Scientist: How does an antibody grip a helical surface where a hydrophobic patch lies among lysines, glutamates and glutamines? The target is a DUF2087 domain-containing protein from Actinomycetota, and the binder is an Fv, numbered sequentially along each chain.

Target: MTEQIDQFFNPDGTLISIPVKSAKKIAVLLHIARDLSPTAKYPEKELNAIIAKYHDDTAAIRRHMIEYGILERDSESVYWVSVNS

Starting design: VH: QVQLQQSGPRLVRPSQTLSLTCAISGDSITRKYTFWSWIRQSPSRGLEWLGRTLVAGRGVNDYAVSVKSRITVNPDTSRNQFTLQLNSVTPEDTALYYCAREAYTLEGAYFGPFDYWGQGTLVTVSS VL: QSALTQPASVSGSPGQSITISCTGTSSDIGGYNAVNWYQQHPDKAPKVLLYEVSKRASGVSSRFSGSKSGNTASLTISGLQAEDQADYHCSSLGPDDDWVFGGGTKLTVL

Predicted starting complex, target first:
Amino acid sequence: MTEQIDQFFNPDGTLISIPVKSAKKIAVLLHIARDLSPTAKYPEKELNAIIAKYHDDTAAIRRHMIEYGILERDSESVYWVSVNS
Amino acid sequence: QVQLQQSGPRLVRPSQTLSLTCAISGDSITRKYTFWSWIRQSPSRGLEWLGRTLVAGRGVNDYAVSVKSRITVNPDTSRNQFTLQLNSVTPEDTALYYCAREAYTLEGAYFGPFDYWGQGTLVTVSS
Amino acid sequence: QSALTQPASVSGSPGQSITISCTGTSSDIGGYNAVNWYQQHPDKAPKVLLYEVSKRASGVSSRFSGSKSGNTASLTISGLQAEDQADYHCSSLGPDDDWVFGGGTKLTVL
Repeated sequence: MTEQIDQFFNPDGTLISIPVKSAKKIAVLLHIARDLSPTAKYPEKELNAIIAKYHDDTAAIRRHMIEYGILERDSESVYWVSVNS
Repeated sequence: QVQLQQSGPRLVRPSQTLSLTCAISGDSITRKYTFWSWIRQSPSRGLEWLGRTLVAGRGVNDYAVSVKSRITVNPDTSRNQFTLQLNSVTPEDTALYYCAREAYTLEGAYFGPFDYWGQGTLVTVSS
Repeated sequence: QSALTQPASVSGSPGQSITISCTGTSSDIGGYNAVNWYQQHPDKAPKVLLYEVSKRASGVSSRFSGSKSGNTASLTISGLQAEDQADYHCSSLGPDDDWVFGGGTKLTVL
């Protein structure tokens, strides 16, 4: 069965484009975030390497993930998955 | 158990602003990956999604194209509630208004349903 | 006016199976696997039955099932019971990331 999200990705697994509207954008971002460990910390370079498997503009993806509360970061540009409280 | 309790005036005059409040208990308006929506229902148009707010992160609001020029949805995190403001109403805005929770899950459900609904508020727009 | 087309009414007898259709376009039902189904009894708020085309909400009987083909989604209720008598609404994401609804279907159990 094809996953619901597959329509937003090319056959090679890269993102076709960053959706403009929040519902589709959040879905795509959460799909990418499945590659992240909920207990790990990611220096920006390591996070970029993970995101680059999906999209070239890693800065845009990181920015959106922060904006939607999927990720948090510190002043040293180290990222981690935001835990729902 | 999540409960959504609606309040607000039931009669609004044409050209005025329709304002409704939805108070949340058993959940937080800041719950991640969760939108809080307004939906209305009328005999002529059935169910009609109006707009939503997402508080987590910087916050996001989305509005239906049909009402985008007249609608505002405002969260109030200190009171755990959100409001609908619909400006410049006409009799065509007479409807039963609902607030609802739009939940996501991480396990493959990226477009969540409206899983909890308020009790509904019938708003009449009339002179 | 509704963006999705549902039959106005459907009827069946206890124990039978019935299917309610919901037809849209390639820009909504055909474009996303984001079809939801809601049951609404008189004077009550809608209650979600199915989401993402075929997934059942918590506590919903396996008698309710969903599918889609092209631009048409279907809700099937098997083993029809008197309490299934209600209005049924489908929804999908639309082309502008709006949630769009069908006009609703009144199910009568005879």

Colleague: It has to cover the patch while satisfying the polar rim. At the start, heavy CDR-H3 lies across target I26, A27 and L30, while light D97 pairs with target K24. All structures and outcomes here are computed, not measured, with each effect coming from a comparison of predicted interfaces.

Scientist: What does the opening round, heavy F35→R, do?

Colleague: It is expected to make a stronger binder, and it carries forward. In CDR-H1, the phenylalanine rests on target I26, whereas the arginine only grazes target A23. Elsewhere, heavy Y104 reaches target L30, and the backbones of heavy Y110 and F111 hydrogen-bond to target Q4, although CDR-H2 loses some packing. The benefit may therefore be indirect.

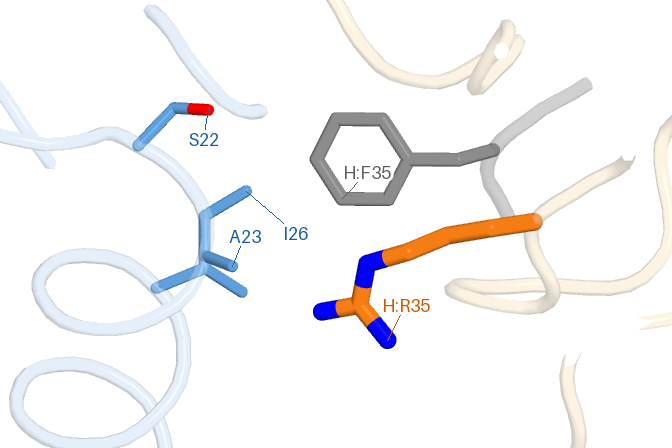
Heavy F35→R beside target S22, A23 and I26, with the old side chain gray, the new one orange and target residues blue. In every panel, a dashed line is a polar contact in that particular model; the text counts only contacts that most of the models share.

Scientist: With that arginine in place, what about heavy K32→Y?

Colleague: A much weaker binder is expected. This CDR-H1 lysine hydrogen-bonds to the backbone of target S82 and touches target S85. With tyrosine, no reliable binding arrangement emerges. Perhaps a slender, flexible amine suits the target's tail better than a rigid ring.

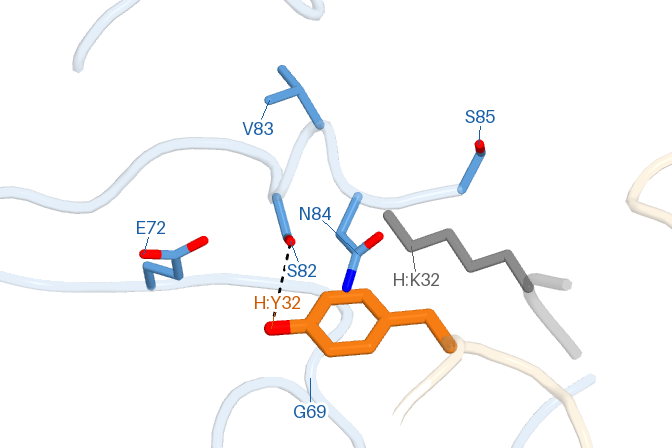
Heavy K32→Y with target E72 and S82 through S85.

Scientist: And heavy L106→F/F111→Y, both in CDR-H3?

Colleague: That variant is expected to be far weaker than the best design so far. Beforehand, heavy L106 covers target L30, and heavy F111 nestles among target Q4, A23, K24 and A27. Afterwards, the antibody cannot be placed with confidence. Extra bulk or a buried hydroxyl could be responsible, but the swaps cannot be separated.

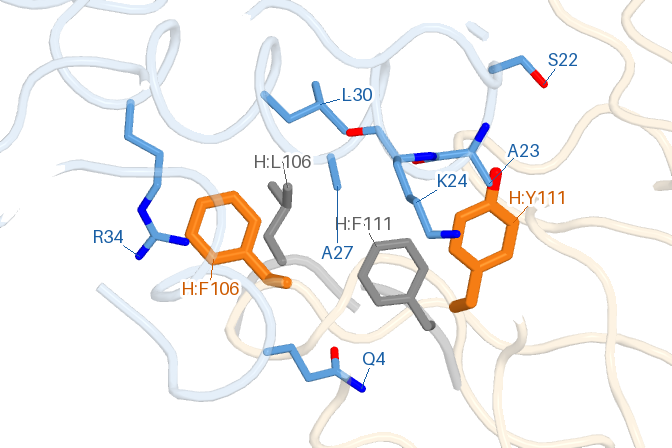
Heavy L106→F/F111→Y with target Q4, A23, K24, A27 and L30.

Scientist: How does heavy G57→I/light D96→I fare?

Colleague: The expectation is a much weaker binder. Heavy G57 in CDR-H2 skims target E67, Y68 and G69, while light D96 in CDR-L3 brushes target K21 and K24. The new complex is uncertain, and those faint contacts explain little. Isoleucine might strain the glycine's loop or sit poorly beside the lysines.

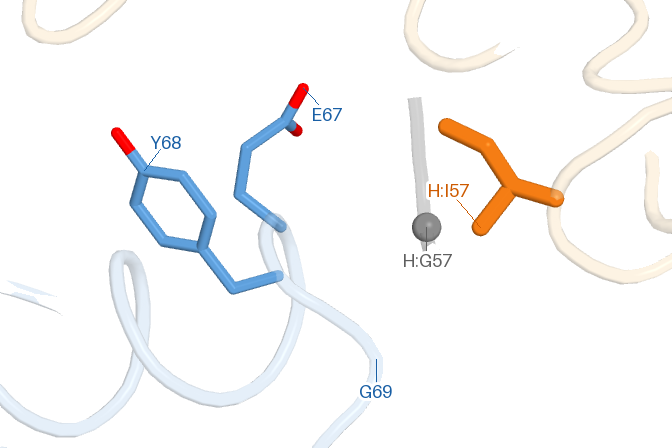
Heavy G57→I near target E67, Y68 and G69.

Scientist: What happens with light A34→D/D97→S?

Colleague: It is expected to bind far more weakly. Light A34 in CDR-L1 hardly meets target Q4, but light D97 forms a salt bridge with target K24 and hydrogen-bonds to the backbone of target S22 and A23. The variant has no dependable placement. Losing that carboxylate is a plausible cause, though the new charge at light 34 may contribute.

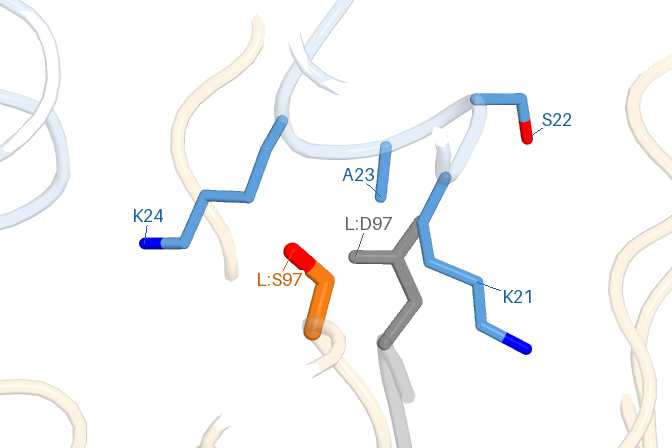
Light D97→S with target K21 through K24.

Scientist: Suppose the round is heavy R35→F/F111→L?

Colleague: Then a weaker binder is expected. The restored phenylalanine regains target I26. The leucine, however, keeps only target A23, giving up its predecessor's contacts with target Q4, K24 and A27. It probably fills that space less well, but undoing the earlier gain could also explain the decline.

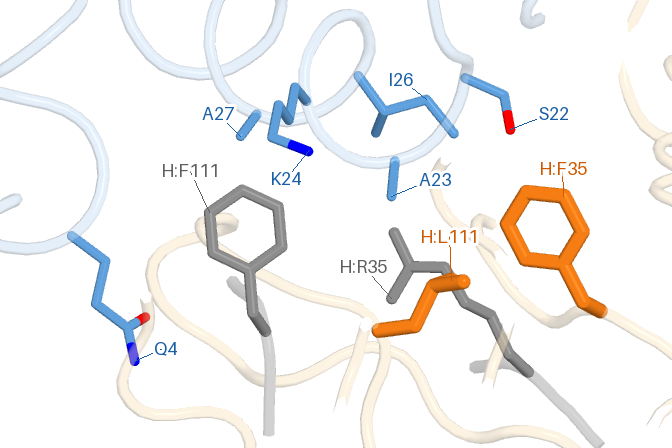
Heavy R35→F/F111→L with target Q4, A23, K24, I26 and A27.

Scientist: What about light G31→H/N33→Y, in CDR-L1?

Colleague: This pair is expected to give a much weaker binder. The backbone of light G31 hydrogen-bonds to target Q7, and light N33 hydrogen-bonds with target E3 and Q4. With both rings introduced, the prediction settles on no convincing complex. They may crowd a loop that needs to approach closely.

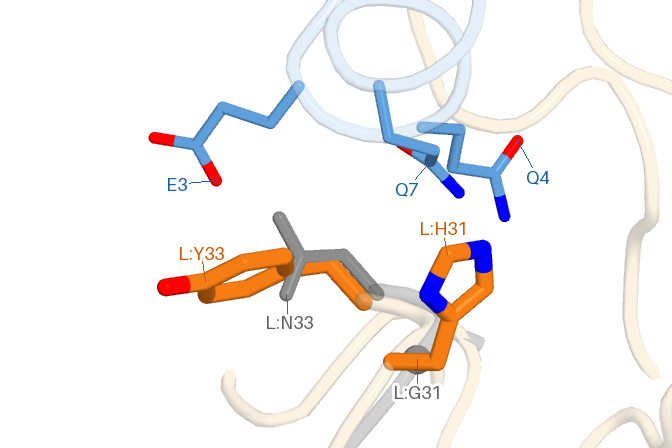
Light G31→H/N33→Y with target E3, Q4 and Q7.

Scientist: And heavy A109→P/light D96→E?

Colleague: That is expected to be a much stronger binder, and both swaps join heavy R35 in the best design so far. The glutamate forms a salt bridge with target K21, which the shorter aspartate scarcely reaches. The proline, like the alanine, only brushes target Q4, but it may stiffen CDR-H3. Heavy K32 also gains a salt bridge with target E72, and heavy Y33 a hydrogen bond to target S82. Neither swap can take sole credit.

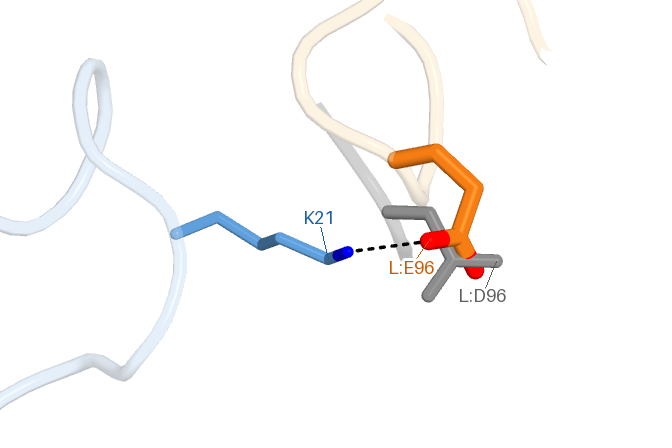
Light D96→E beside target K21.

Scientist: From that design, what does heavy G108→N do?

Colleague: Expected binding becomes much weaker. Neither residue holds a steady target contact at this CDR-H3 position. Yet nearby heavy Y110 loses its packing against target L30 and H31 and its backbone hydrogen bond to target Q4, which suggests that the loop changes shape.

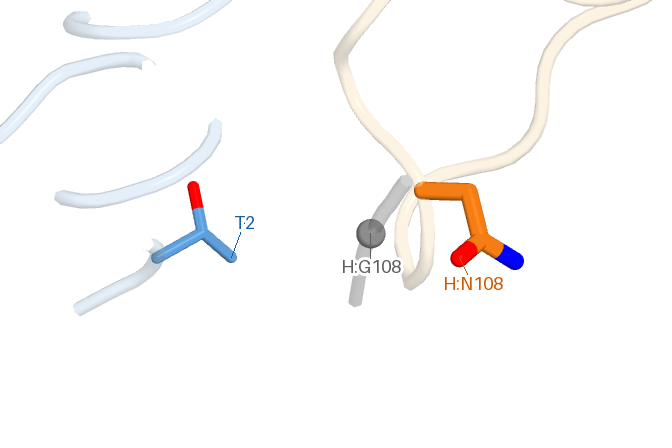
Heavy G108→N with target T2.

Scientist: How about heavy G108→S?

Colleague: Serine is also expected to make a far weaker binder. The glycine has no lasting contact to lose, yet the variant's position on the target becomes uncertain. The loop may need backbone angles that only glycine adopts easily.

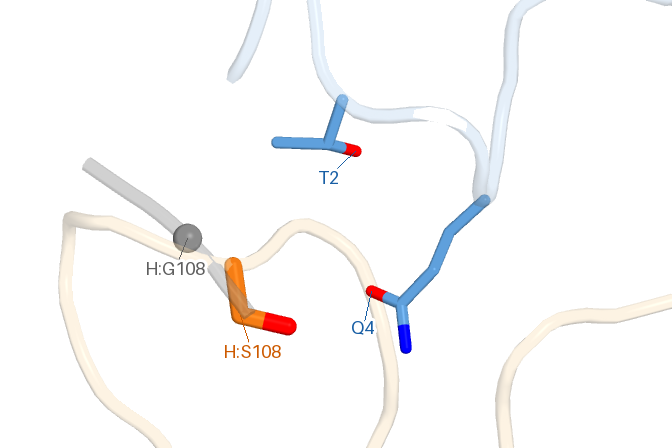
Heavy G108→S with target T2 and Q4.

Scientist: What comes of heavy F111→L/light Y32→N?

Colleague: A much weaker binder, by prediction. The leucine again holds only target A23. In CDR-L1, the tyrosine lies against target Q7 and K24 and hydrogen-bonds to the latter, whereas asparagine merely grazes target Q4. The antibody shifts, and heavy K32 loses its salt bridge with target E72. Together, the two rings may help fix the orientation.

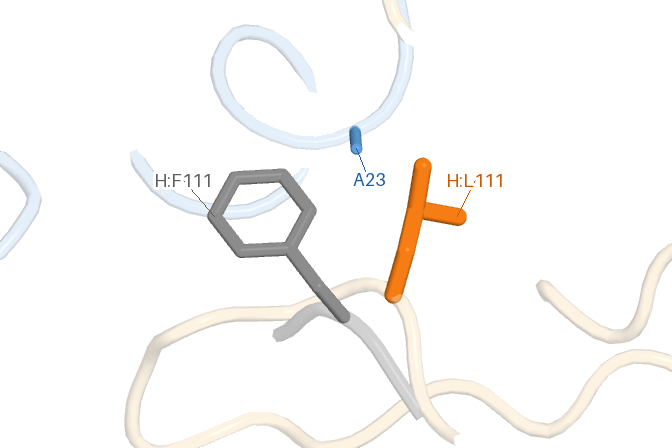
Heavy F111→L beside target A23.

Scientist: And the round with heavy R58→S/light E96→L?

Colleague: It is expected to yield a far weaker binder. Heavy R58 in CDR-H2 engages target E67 through a salt bridge, packing and a hydrogen bond between backbones, while serine hardly reaches it. The leucine forfeits the salt bridge to target K21. Either loss could matter.

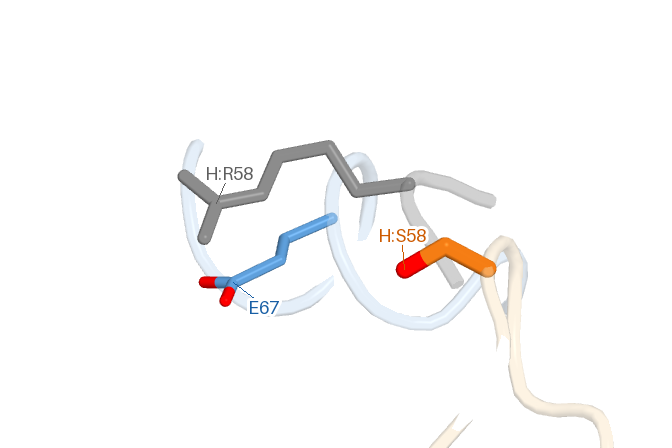
Heavy R58→S beside target E67.

Scientist: What about heavy R58→N/light L93→F?

Colleague: This one is expected to be a stronger binder, so both swaps stay. Asparagine gives up the salt bridge but keeps the packing and backbone hydrogen bond with target E67, so that charge seems dispensable here. In CDR-L3, phenylalanine covers target A23 as well as the leucine's partner, target K24. Heavy L106 gains target A33, while light Y32 gains target F8 and loses its hydrogen bond to target K24. Each swap's share is unknown.

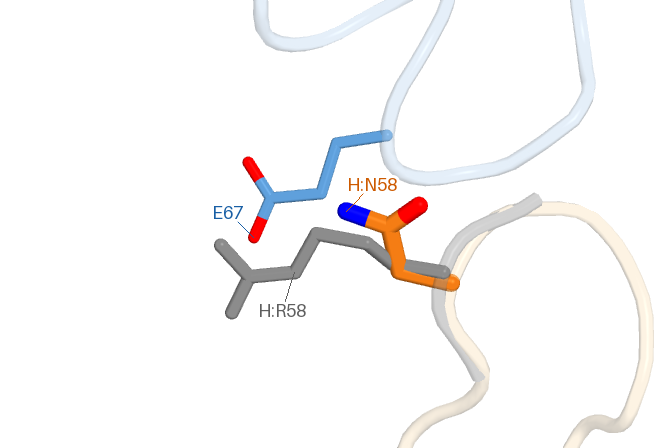
Heavy R58→N beside target E67.

Scientist: On that background, how does heavy G108→M fare?

Colleague: A far weaker binder is expected. Glycine just brushes target M1, and methionine finds no steady partner. Over in CDR-H1, heavy K32 loses its salt bridge with target E72, and heavy Y33 lets go of target S82. As with asparagine and serine, a side chain here may distort the loop and disturb how the antibody sits.

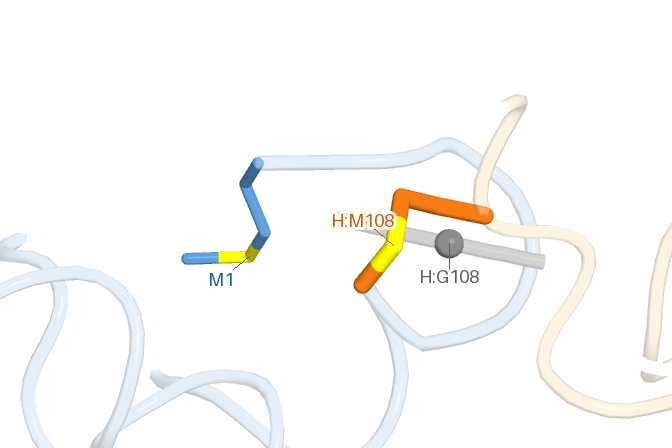
Heavy G108→M with target M1.

Scientist: And heavy Y33→F/G108→N?

Colleague: That combination is expected to bind much more weakly. Heavy Y33 rests against target L30, I70 and S82 and hydrogen-bonds to that serine's backbone. Phenylalanine lacks the hydroxyl, and no trustworthy complex is predicted. However, heavy G108→N alone is very costly in an earlier round, so the hydroxyl's value remains open.

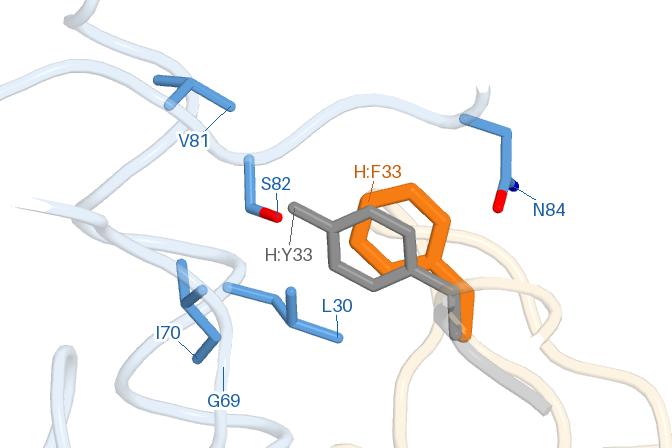
Heavy Y33→F with target L30, I70 and S82.

Scientist: Which design comes out best overall?

Colleague: The one carrying heavy F35→R/R58→N/A109→P and light L93→F/D96→E. It is expected to be a much stronger binder than the start, and its interface is predicted with confidence.

Final design: VH: QVQLQQSGPRLVRPSQTLSLTCAISGDSITRKYTRWSWIRQSPSRGLEWLGRTLVAGNGVNDYAVSVKSRITVNPDTSRNQFTLQLNSVTPEDTALYYCAREAYTLEGPYFGPFDYWGQGTLVTVSS VL: QSALTQPASVSGSPGQSITISCTGTSSDIGGYNAVNWYQQHPDKAPKVLLYEVSKRASGVSSRFSGSKSGNTASLTISGLQAEDQADYHCSSFGPEDDWVFGGGTKLTVL

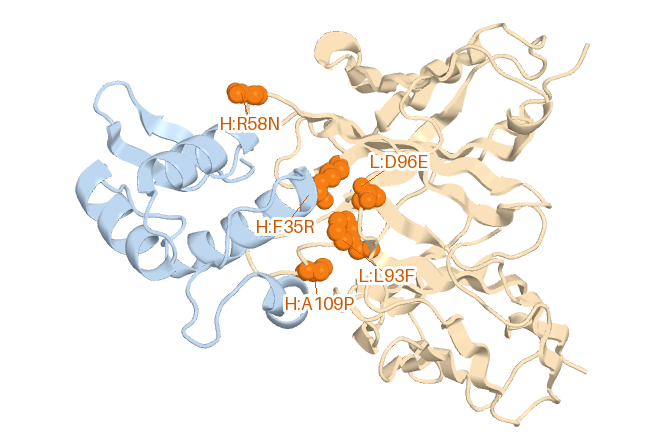
The whole final complex, with the target pale blue, the binder pale orange and the side chains that differ from the start as orange spheres.

Scientist: So what does this target want from a binder?

Colleague: The predictions favor a largely aromatic centre. Heavy Y33, Y104, L106 and Y110 surround target L30, while heavy F111, light Y32 and light F93 gather around target K24. At the rim they favor acids, with light E96 reaching target K21 and light D97 holding target K24 and the neighbouring backbone. Heavy K32 supplies a positive charge for target E72, heavy N58 keeps a backbone hydrogen bond with target E67, and compact light G31 and N33 fit against the target's first helix.

They also favor keeping glycine at heavy 108, where every replacement tried is costly despite its minimal contact. Avoid tyrosine at heavy 32. With less certainty, because the evidence comes from paired swaps, avoid replacing heavy F111, crowding CDR-L1 or stripping the acids from light 96 and 97.